# An Fv antibody on the phosphocarrier protein HPr

This page follows an antibody Fv, a paired VH and VL, modelled against the phosphocarrier protein HPr from Clostridia. HPr passes phosphate along the chain of proteins that bacteria use to import sugars. Every structure here is a model and every verdict on binding is computed; nothing has been measured in the laboratory. Numbering runs sequentially along each chain.

Target sequence, HPr: MKTEKITLKNETGLHARPASEIVKIASKYQSTINLIVDGKTINAKSILNIMAAGIKSSTEIEIQCDGADEESAMKELLKAFENNFGE

Starting design, VH then VL: VH: EVQLVESGGGLVQPGGSLRLSCVASGFTLSNYNMNWVRQAPGKGLEWLSYIFHIFDITYYADSVKGRFTISRDNAKNSMYLQMNSLRAEDTAVYYCVRQLGDGSRPRFSGGLDSWGQGTLVTVSS VL: DIVMTQSPLSLPVTPGEPASISCRSSQSFLNVAVILFDWYLQKPGQSPQLLIYLASKRASGVPDRFSGSGSGTDFTLKISRVEAEDVGVYYCMQSNDPYTFGQGTRLEIK

Predicted structure:
């Protein structure tokens, strides 16, 4: 399992556009991918889970990838977060 | 008045294809997450797919992934299910279903609040 | 997939008496950010209708004799006073990953 912490930089939080980008990336991989916020688990392959969680700007997020392709999944997810999902 | 009307069901041979339609009235379909759910004769409910209200985000049950495709046409206020490589176990009543938006931002699931009457698909030689 | 197991599968009740239906999930929702859990009723010859969403919220038009509760793996639908119109098959559903229904509980008047 690969685990990395990152602080959400985009000003609007994880609304529909960044949520859709996370789902598109996560769904390419076989690994189980979760976002952990305040000890609560969010399924990163579910747009409904991400949107329902209502994650705000400046939130620390722990990304967990667990599976055969976990390193590739983590690299692409970290890149998307660092690029603020093109925002 | 919210209404969902499915059509396009019928008899089809195994390995065949069928396209189901769902026409919505009383609401703008593109503002809601939309779903397909089926019920085999005498059996329980099985969720098949949803399409998120914006972007091209879709999700499928493993039982139909790769064979079924959900889509929508906002100009016609309609949703579709393209069913390929049909099998006998796909025989069921197919429901078009709206997911409740509770008015919160971001939108999220408030339950499957509006169901059509269903359309019967029979896959048999 | 998350398996939802309902109990009982058949529930004969006398009108005016309470009824209770249990649903157990194969995975705990204790640590999820939002519990996406619903109850549905399918009356004879009809399409399903939403009763409860978010584990405990009544859908519009649902009488207050229906209530939902639960957390973790165990969820319950209660009907405080069963009426003849409550006959049908009750389904629980989770939509945390992906959507799965329970196998149904048939409520009948005895």
């Amino acid at each position: 399992m690969k685990t990395e912490k990152i602080t959400l930089k985009n000003e609007t939080g994880l609304h529909a556009r960044p949520a859709s980008e996370i789902v598109k990336i996560a769904s390419k991989y076989q690994s189980t991918i979760n976002l952990i916020v305040d000890g609560k688990t969010i399924n990163a392959k579910s747009i409904l889970n991400i949107m329902a969680a209502g994650i705000k700007s400046s939130t620390e997020i722990e990304i967990q990838c667990d599976g055969a392709d976990e390193e590739s999944a983590m690299k692409e997810l970290l890149k998307a977060f660092e690029n603020n999902f093109g925002e | 008045e919210v209404q969902l009307v499915e059509s396009g069901g019928g008899l089809v041979q195994p390995g065949g294809s069928l396209r189901l339609s769902c026409v919505a009235s009383g609401f703008t379909l593109s503002n809601y997450n939309m779903n397909w759910v089926r019920q085999a004769p005498g059996k329980g409910l099985e969720w098949l797919s949803y399409i998120f209200h914006i972007f091209d985000i879709t999700y499928y049950a493993d039982s139909v992934k790769g064979r079924f495709t959900i889509s929508r046409d906002n100009a016609k206020n309609s949703m579709y299910l393209q069913m390929n490589s049909l099998r006998a176990e796909d025989t069921a009543v197919y429901y078009c279903v709206r997911q409740l938006g509770d008015g919160s931002r971001p939108r999220f699931s408030g339950g499957l609040d509006s169901w059509g009457q269903g359309t019967l698909v029979t896959v048999s030689s | 997939d998350i398996v939802m197991t309902q109990s009982p599968l058949s529930l004969p009740v006398t009108p005016g008496e309470p009824a209770s239906i249990s649903c157990r999930s194969s995975q705990s929702f204790l640590n999820v950010a939002v519990i996406l859990f619903d109850w549905y009723l399918q009356k004879p010859g009809q399409s399903p209708q939403l009763l409860i969403y978010l584990a405990s919220k009544r859908a519009s038009g649902v009488p207050d004799r229906f209530s939902g509760s639960g957390s973790g793996t165990d969820f319950t639908l209660k009907i405080s006073r069963v009426e003849a119109e409550d006959v049908g098959v009750y389904y629980c559903m989770q939509s945390n990953d992906p959507y799965t229904f329970g196998q149904g509980t048939r409520l009948e008047i005895k």

## How the starting design sits

The antibody covers a helical face of HPr and the strand beside it. On the VH side, CDR-H2 does most of the work. Tyr50 and Phe52 rest on the target's Ile47 and Leu48, Ile54 touches Ala16, Phe55 covers Ala16, Arg17 and Ser20, and Ile57 lies against Ser20, Lys24 and Ile47. From CDR-H3, Pro106 meets Met51 and Phe108 meets Ala52.

The VL side is more polar. In CDR-L1, Asn31 and Ala33 pair backbone to backbone with the target's Thr41, and the backbone of Leu30 hydrogen-bonds to Lys40. Ala33 also touches Ile42, and Val34 touches Ala52. In CDR-L3, the backbone of Asn96 hydrogen-bonds to Asn49 while Tyr99 lies on Leu48.

This design is the first parent sequence. Each variant is compared with the parent sequence of the moment, which changes only when a variant is predicted to improve on it.

## CDR-H2 and CDR-H3 on the helical face

The first variant carries VH Y50F/F55I/I57N, all in CDR-H2. It is expected to bind about as well as the parent sequence, which stays in place. Phe50 keeps Ile47 but loses Leu48, and Ile55 holds only Arg17 of Phe55's three partners. Asn57 swaps Ile57's packing for a side-chain hydrogen bond to Ser20. Elsewhere, Phe52 reaches Ala16 and Tyr59 reaches Val23 and Ile47, but the VL Asn96 bond to Asn49 goes. The gains and losses may simply offset each other.

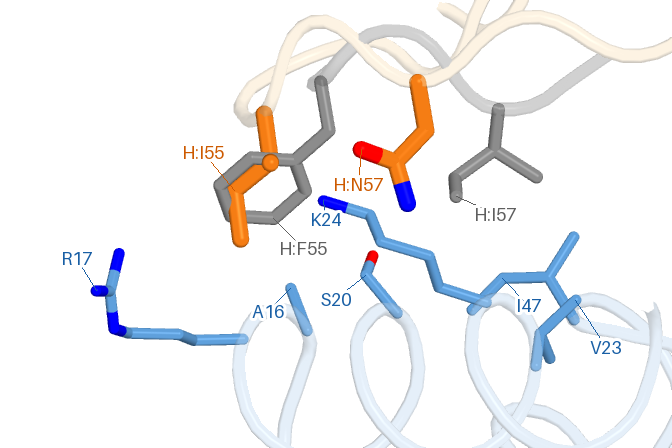
VH I57N and F55I near the target's Ala16, Arg17, Ser20, Val23, Lys24 and Ile47, with old side chains in gray, new ones in orange and target residues in blue. Only one of the repeated predictions is pictured each time, with dashes for its possible hydrogen bonds; the text goes by what most predictions agree on, which may be fewer bonds.

Next comes VH F55I/P106V, one edit in CDR-H2 and one in CDR-H3. The modelled interaction is essentially unchanged, so neither edit is carried forward. Ile55 still covers Arg17 and Ser20 but gives up Ala16, while Val106 only grazes His15 and Met51. VH Tyr50 and Phe52 both lose Leu48, and VL Leu36 picks up Leu48 and Asn49. One plausible reading is that the hydrophobic contact given up by VH is partly recovered by VL.

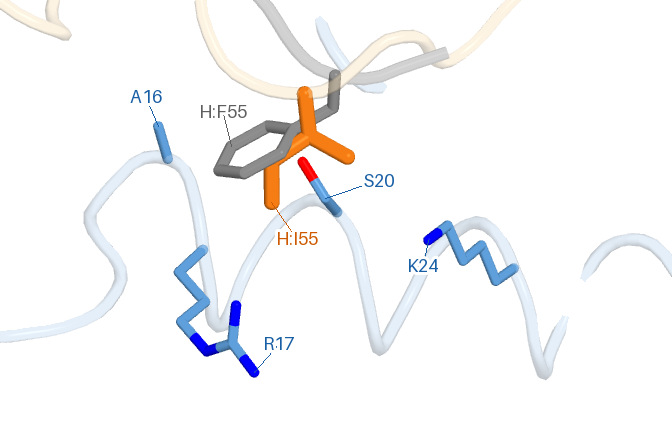
VH F55I beside the target's Ala16, Arg17, Ser20 and Lys24.

VH P106G/L112F puts both edits in CDR-H3. This variant, too, is expected to bind about as well as the parent sequence, which is kept. Gly106 has no side chain to lay on Met51 and makes only glancing contact with it and His15. Position 112 has no lasting contact with the target as either Leu or Phe. Three CDR-H2 contacts also disappear: Tyr50 with Leu48, Ile54 with Ala16 and Ile57 with Ile47. With so much lost and nothing gained, the contacts do not explain why the prediction holds level.

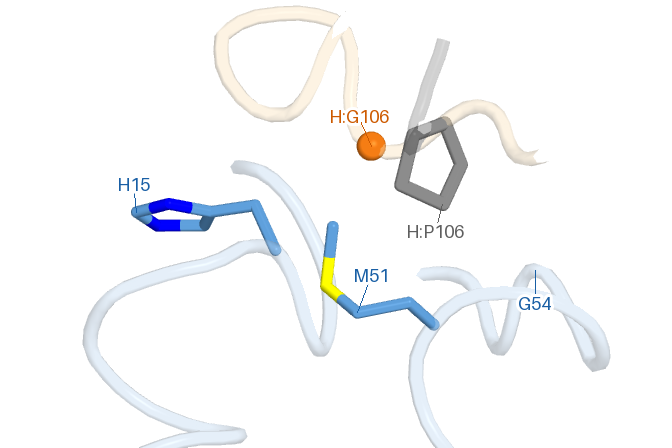
VH P106G near the target's His15, Met51 and Gly54.

VH I57R is a single edit in CDR-H2. It is expected to be a weaker binder, and Ile57 stays. In the parent sequence, Ile57 lies against Ser20, Lys24 and Ile47; the model cannot place Arg57 reliably, so its new contacts are unknown. A likely reason is charge, since the edit sets a positive side chain close to the target's own positive Lys24.

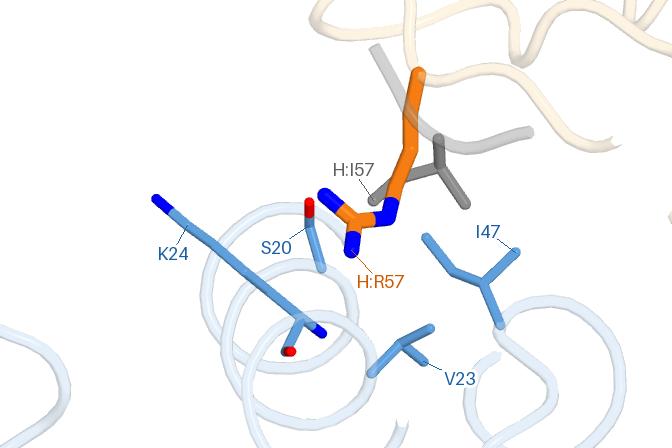
VH I57R facing the target's Ser20, Val23, Lys24 and Ile47.

VH Y50I, also alone, changes the residue that sits on Ile47 and Leu48. The modelled interaction gets weaker, and Tyr50 is retained. Ile50 makes no lasting contact with the target. Tyr59 gains Val23 and Ile47 and VL Leu36 gains Leu48, but Phe55 loses Ser20, Ile57 loses Lys24, and the VL Asn96 bond to Asn49 is gone. Isoleucine is hydrophobic but smaller than tyrosine and has no ring, which probably leaves this patch poorly covered.

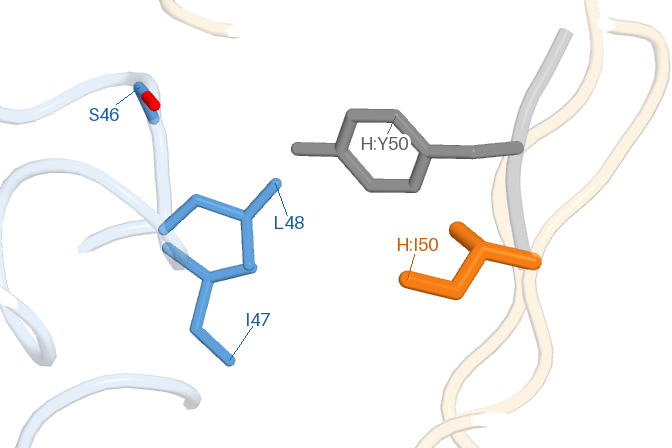
VH Y50I at the target's Ser46, Ile47 and Leu48.

## CDR-L1 and the hydrophobic core of CDR-H2

VL L30F/L36Y places two aromatic residues in CDR-L1. The pair is expected to be a weaker binder, and the parent sequence stands. Leu30 offers a backbone hydrogen bond to Lys40, and Leu36 only brushes Asn49. Neither Phe30 nor Tyr36 can be placed with confidence, so the model does not show what goes wrong, nor which edit is responsible.

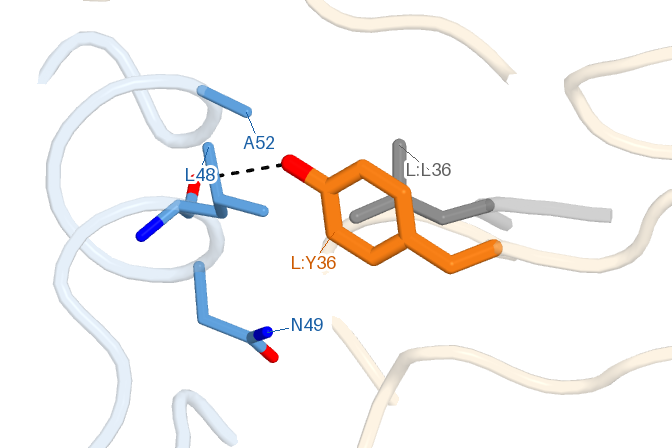
VL L36Y near the target's Leu48, Asn49 and Ala52.

VH F52G/VL V34S/VL S95R spreads its edits over CDR-H2, CDR-L1 and CDR-L3. The modelled interaction gets much weaker, and none of the three is kept. Phe52 rests on Ile47 and Leu48, Val34 on Ala52, and Ser95 lightly touches Asn49; none of the replacements has a dependable position. Two of the edits remove hydrophobic side chains from hydrophobic surroundings, a probable source of the loss, though the variant cannot divide the blame.

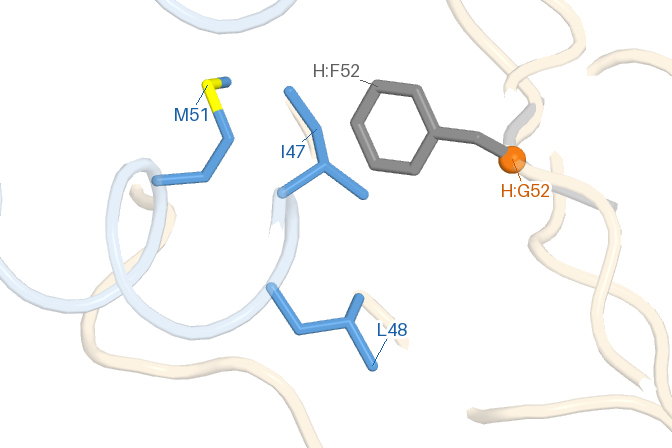
VH F52G, laid onto the earlier design's pose, at the target's Ile47, Leu48 and Met51.

VH Y50V/F52T alters both CDR-H2 residues that cover Ile47 and Leu48. This variant is expected to be a far weaker binder, so Tyr50 and Phe52 remain. The model has no trustworthy placement for Val50 or Thr52. Both edits trade a ring for a small side chain, and the likely result is too little hydrophobic cover over the two target residues.

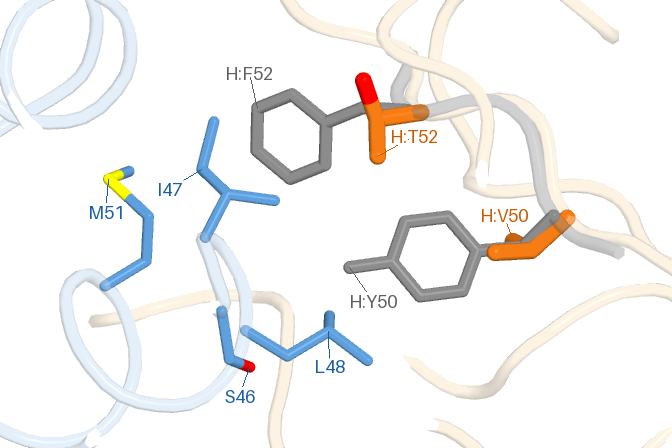
VH F52T and Y50V around the target's Ser46, Ile47, Leu48 and Met51.

## Helix start and strand edge: CDR-H2, CDR-L1 and CDR-L3

VH H53F/VL N96Q joins an edit in CDR-H2 to one in CDR-L3. It is expected to be a stronger binder, and both edits enter the parent sequence. His53 has no lasting contact, whereas Phe53 lies on Ala16, taking over from Ile54, which lets go. The backbone of Gln96 bonds to Asn43 as well as Asn49, and its side chain adds another bond to Asn49. VH Tyr59 gains Ile47 and VL Leu36 gains Leu48 and Asn49, though VH Phe52 loses Leu48. Added hydrophobic contact and added hydrogen bonding may both help; their shares cannot be separated.

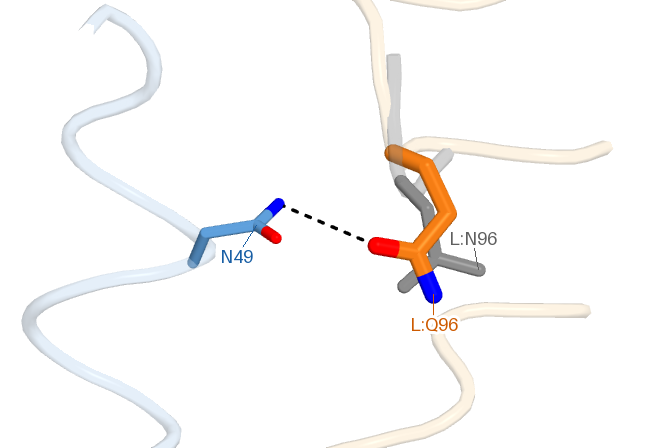
VL N96Q at the target's Asn49.

VL V32I makes a CDR-L1 side chain slightly larger. The modelled interaction gets weaker, and Val32 is kept. Val32 only skims Lys40 and Thr41, while Ile32 settles on Thr41, and VH Gln99 gains Leu48. Contacts are added and none is lost, so they do not account for the result.

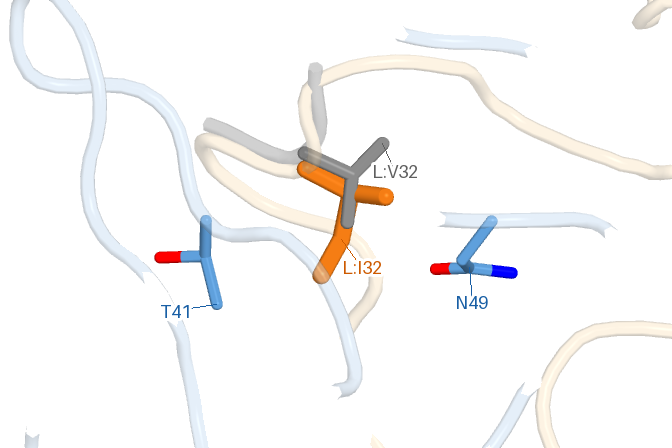
VL V32I beside the target's Thr41 and Asn49.

VL L36S/S95N changes one residue in CDR-L1 and one in CDR-L3. It is expected to be a weaker binder, and neither edit goes forward. Leu36 covers Leu48 and Asn49 in the parent sequence, but Ser36 has no steady partner; Asn95 also loses the light touch that Ser95 has on the same two residues. VH Tyr50 drops Ile47 and Gln96 drops its bond to Asn43, against one gain, VH Phe52 on Leu48. Serine is small and polar, so it probably cannot replace leucine's hydrophobic contact, although the part played by Asn95 is unknown.

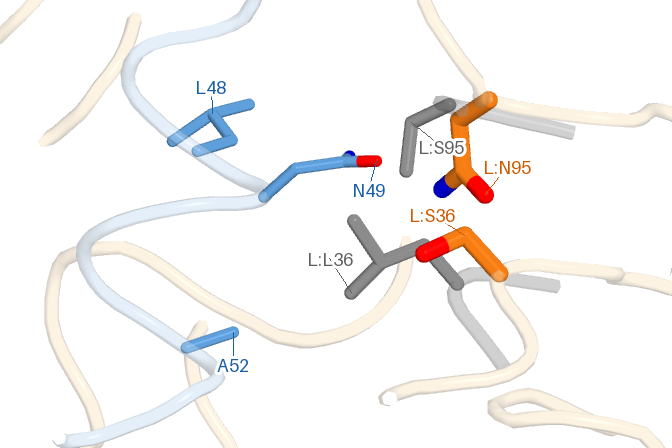
VL L36S and S95N by the target's Leu48, Asn49 and Ala52.

VL N31Y tests a large aromatic side chain in CDR-L1. The modelled interaction gets weaker, and Asn31 stays. The backbone pairing with Thr41 survives the edit, so its loss is not the cause. The only listed change is that VH Tyr50 no longer touches Leu48, which is thin evidence for any explanation.

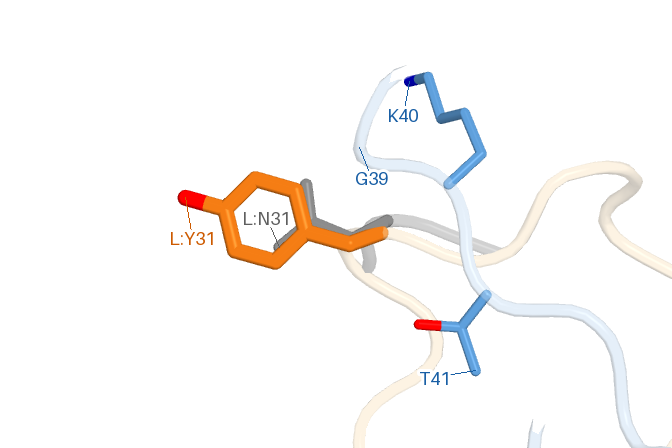
VL N31Y next to the target's Gly39, Lys40 and Thr41.

## CDR-H2 beside the light-chain loops

VH I57Q returns to the position facing Ser20, this time with a neutral polar side chain. It is expected to be a weaker binder, and Ile57 is retained. Gln57 hydrogen-bonds to both the backbone and the side chain of Ser20 and packs on Ser20 and Lys24, where Ile57 now touches Ser20 alone. Ile54 gains Ala16 and Tyr59 gains Val23. Against that, Tyr50 loses Leu48, Phe52 loses Met51 and Phe55 loses Ala16. The new polar contacts may not repay the hydrophobic ones lost around them.

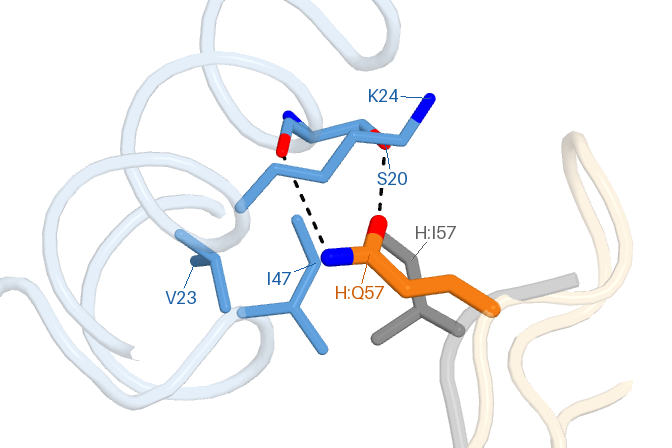
VH I57Q facing the target's Ser20, Val23, Lys24 and Ile47.

VL Y99F removes a single hydroxyl group in CDR-L3. The modelled interaction gets stronger, and Phe99 joins the parent sequence. Both rings lie on Leu48, and VH Ile57 gains Val23. Since the aromatic contact is unchanged, the benefit may come from no longer holding a polar group near a hydrophobic leucine.

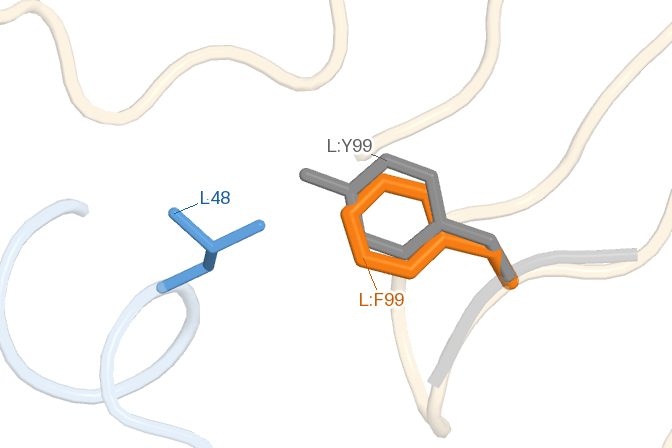
VL Y99F on the target's Leu48.

VH Y59D/VL N31Y pairs a CDR-H2 edit with the CDR-L1 edit already seen alone. This variant is expected to be a far weaker binder, and the parent sequence is unchanged. The side chain of Tyr59 hydrogen-bonds to the backbone of Lys45 and Ile47 and packs on Ser46 and Ile47; Asp59 keeps none of this. Tyr31 again preserves the pairing with Thr41, and VH Ile57 loses Val23. N31Y alone costs less, though on a slightly different parent sequence, so much of the extra loss probably belongs to Y59D.

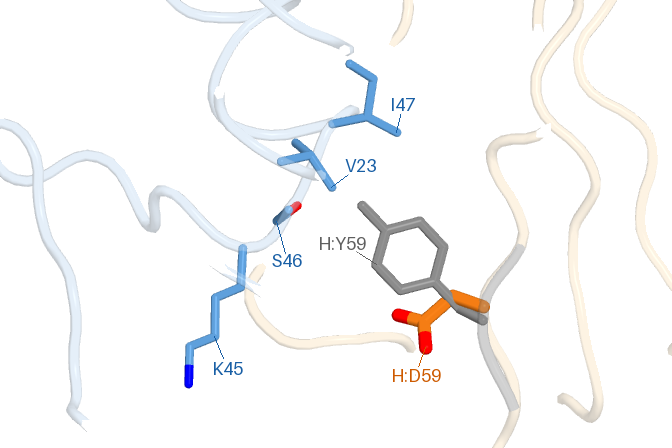
VH Y59D near the target's Val23, Lys45, Ser46 and Ile47.

VH I54L/VL A55V/VL S95A makes three small changes, in CDR-H2, CDR-L2 and CDR-L3. It is expected to be a stronger binder, and all three are adopted. Leu54 comes into light contact with Ala16, where Ile54 has no steady partner. VL position 55 touches nothing before or after, and Ala95 grazes Asn49 but no longer Leu48. VH Ile57 also gives up Val23. These contacts do not explain the gain, and no single edit can claim it.

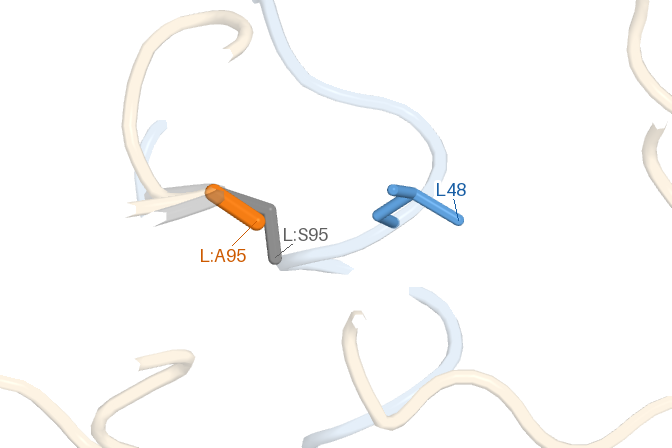
VL S95A near the target's Leu48.

## The best design

The last variant is the overall best. It differs from the start by VH H53F/I54L and VL A55V/S95A/N96Q/Y99F, and is predicted to be a far stronger binder than the starting design, with a confidently modelled interface.

Best design, VH then VL: VH: EVQLVESGGGLVQPGGSLRLSCVASGFTLSNYNMNWVRQAPGKGLEWLSYIFFLFDITYYADSVKGRFTISRDNAKNSMYLQMNSLRAEDTAVYYCVRQLGDGSRPRFSGGLDSWGQGTLVTVSS VL: DIVMTQSPLSLPVTPGEPASISCRSSQSFLNVAVILFDWYLQKPGQSPQLLIYLVSKRASGVPDRFSGSGSGTDFTLKISRVEAEDVGVYYCMQAQDPFTFGQGTRLEIK

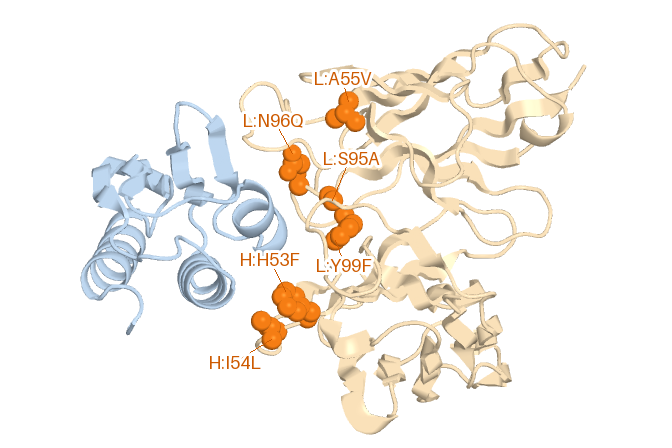
The whole final complex, with the target in pale blue, the binder in pale orange and the side chains that differ from the start as orange spheres.

## What this target wants from a binder

The predictions favor a broad hydrophobic surface from CDR-H2, framed by hydrogen bonds from the light chain. At VH 50, an aromatic side chain suits Ile47 and Leu48: Ile alone is predicted to weaken binding, while Phe holds level in company. Phe at VH 52 looks important too, though Gly and Thr were tried only alongside other edits. VH 57 favors Ile; Arg and Gln are each predicted to cost binding, and Asn is level only within a triple edit. Tyr at VH 59 combines ring contact with side-chain hydrogen bonds, and Asp there accompanies a large predicted loss.

Some VH positions look more forgiving. Ile at 55 and Val or Gly at 106 leave the prediction about level, always in combination. Phe at 53 appears in a favorable pair, where it covers Ala16.

On the light chain, the predictions favor keeping Asn31 and Val32, Leu at 36 over Leu48, and Phe at 99. Gln at 96, bonding to Asn43 and Asn49, is promising but was tested only with the VH 53 edit. At 95, small Ala appears in a favorable combination, whereas Asn and Arg appear in unfavorable ones.

The things to avoid are small side chains where rings cover Ile47 and Leu48, positive charge beside Lys24, and polar swaps that earn a hydrogen bond at the expense of the hydrophobic contacts around it.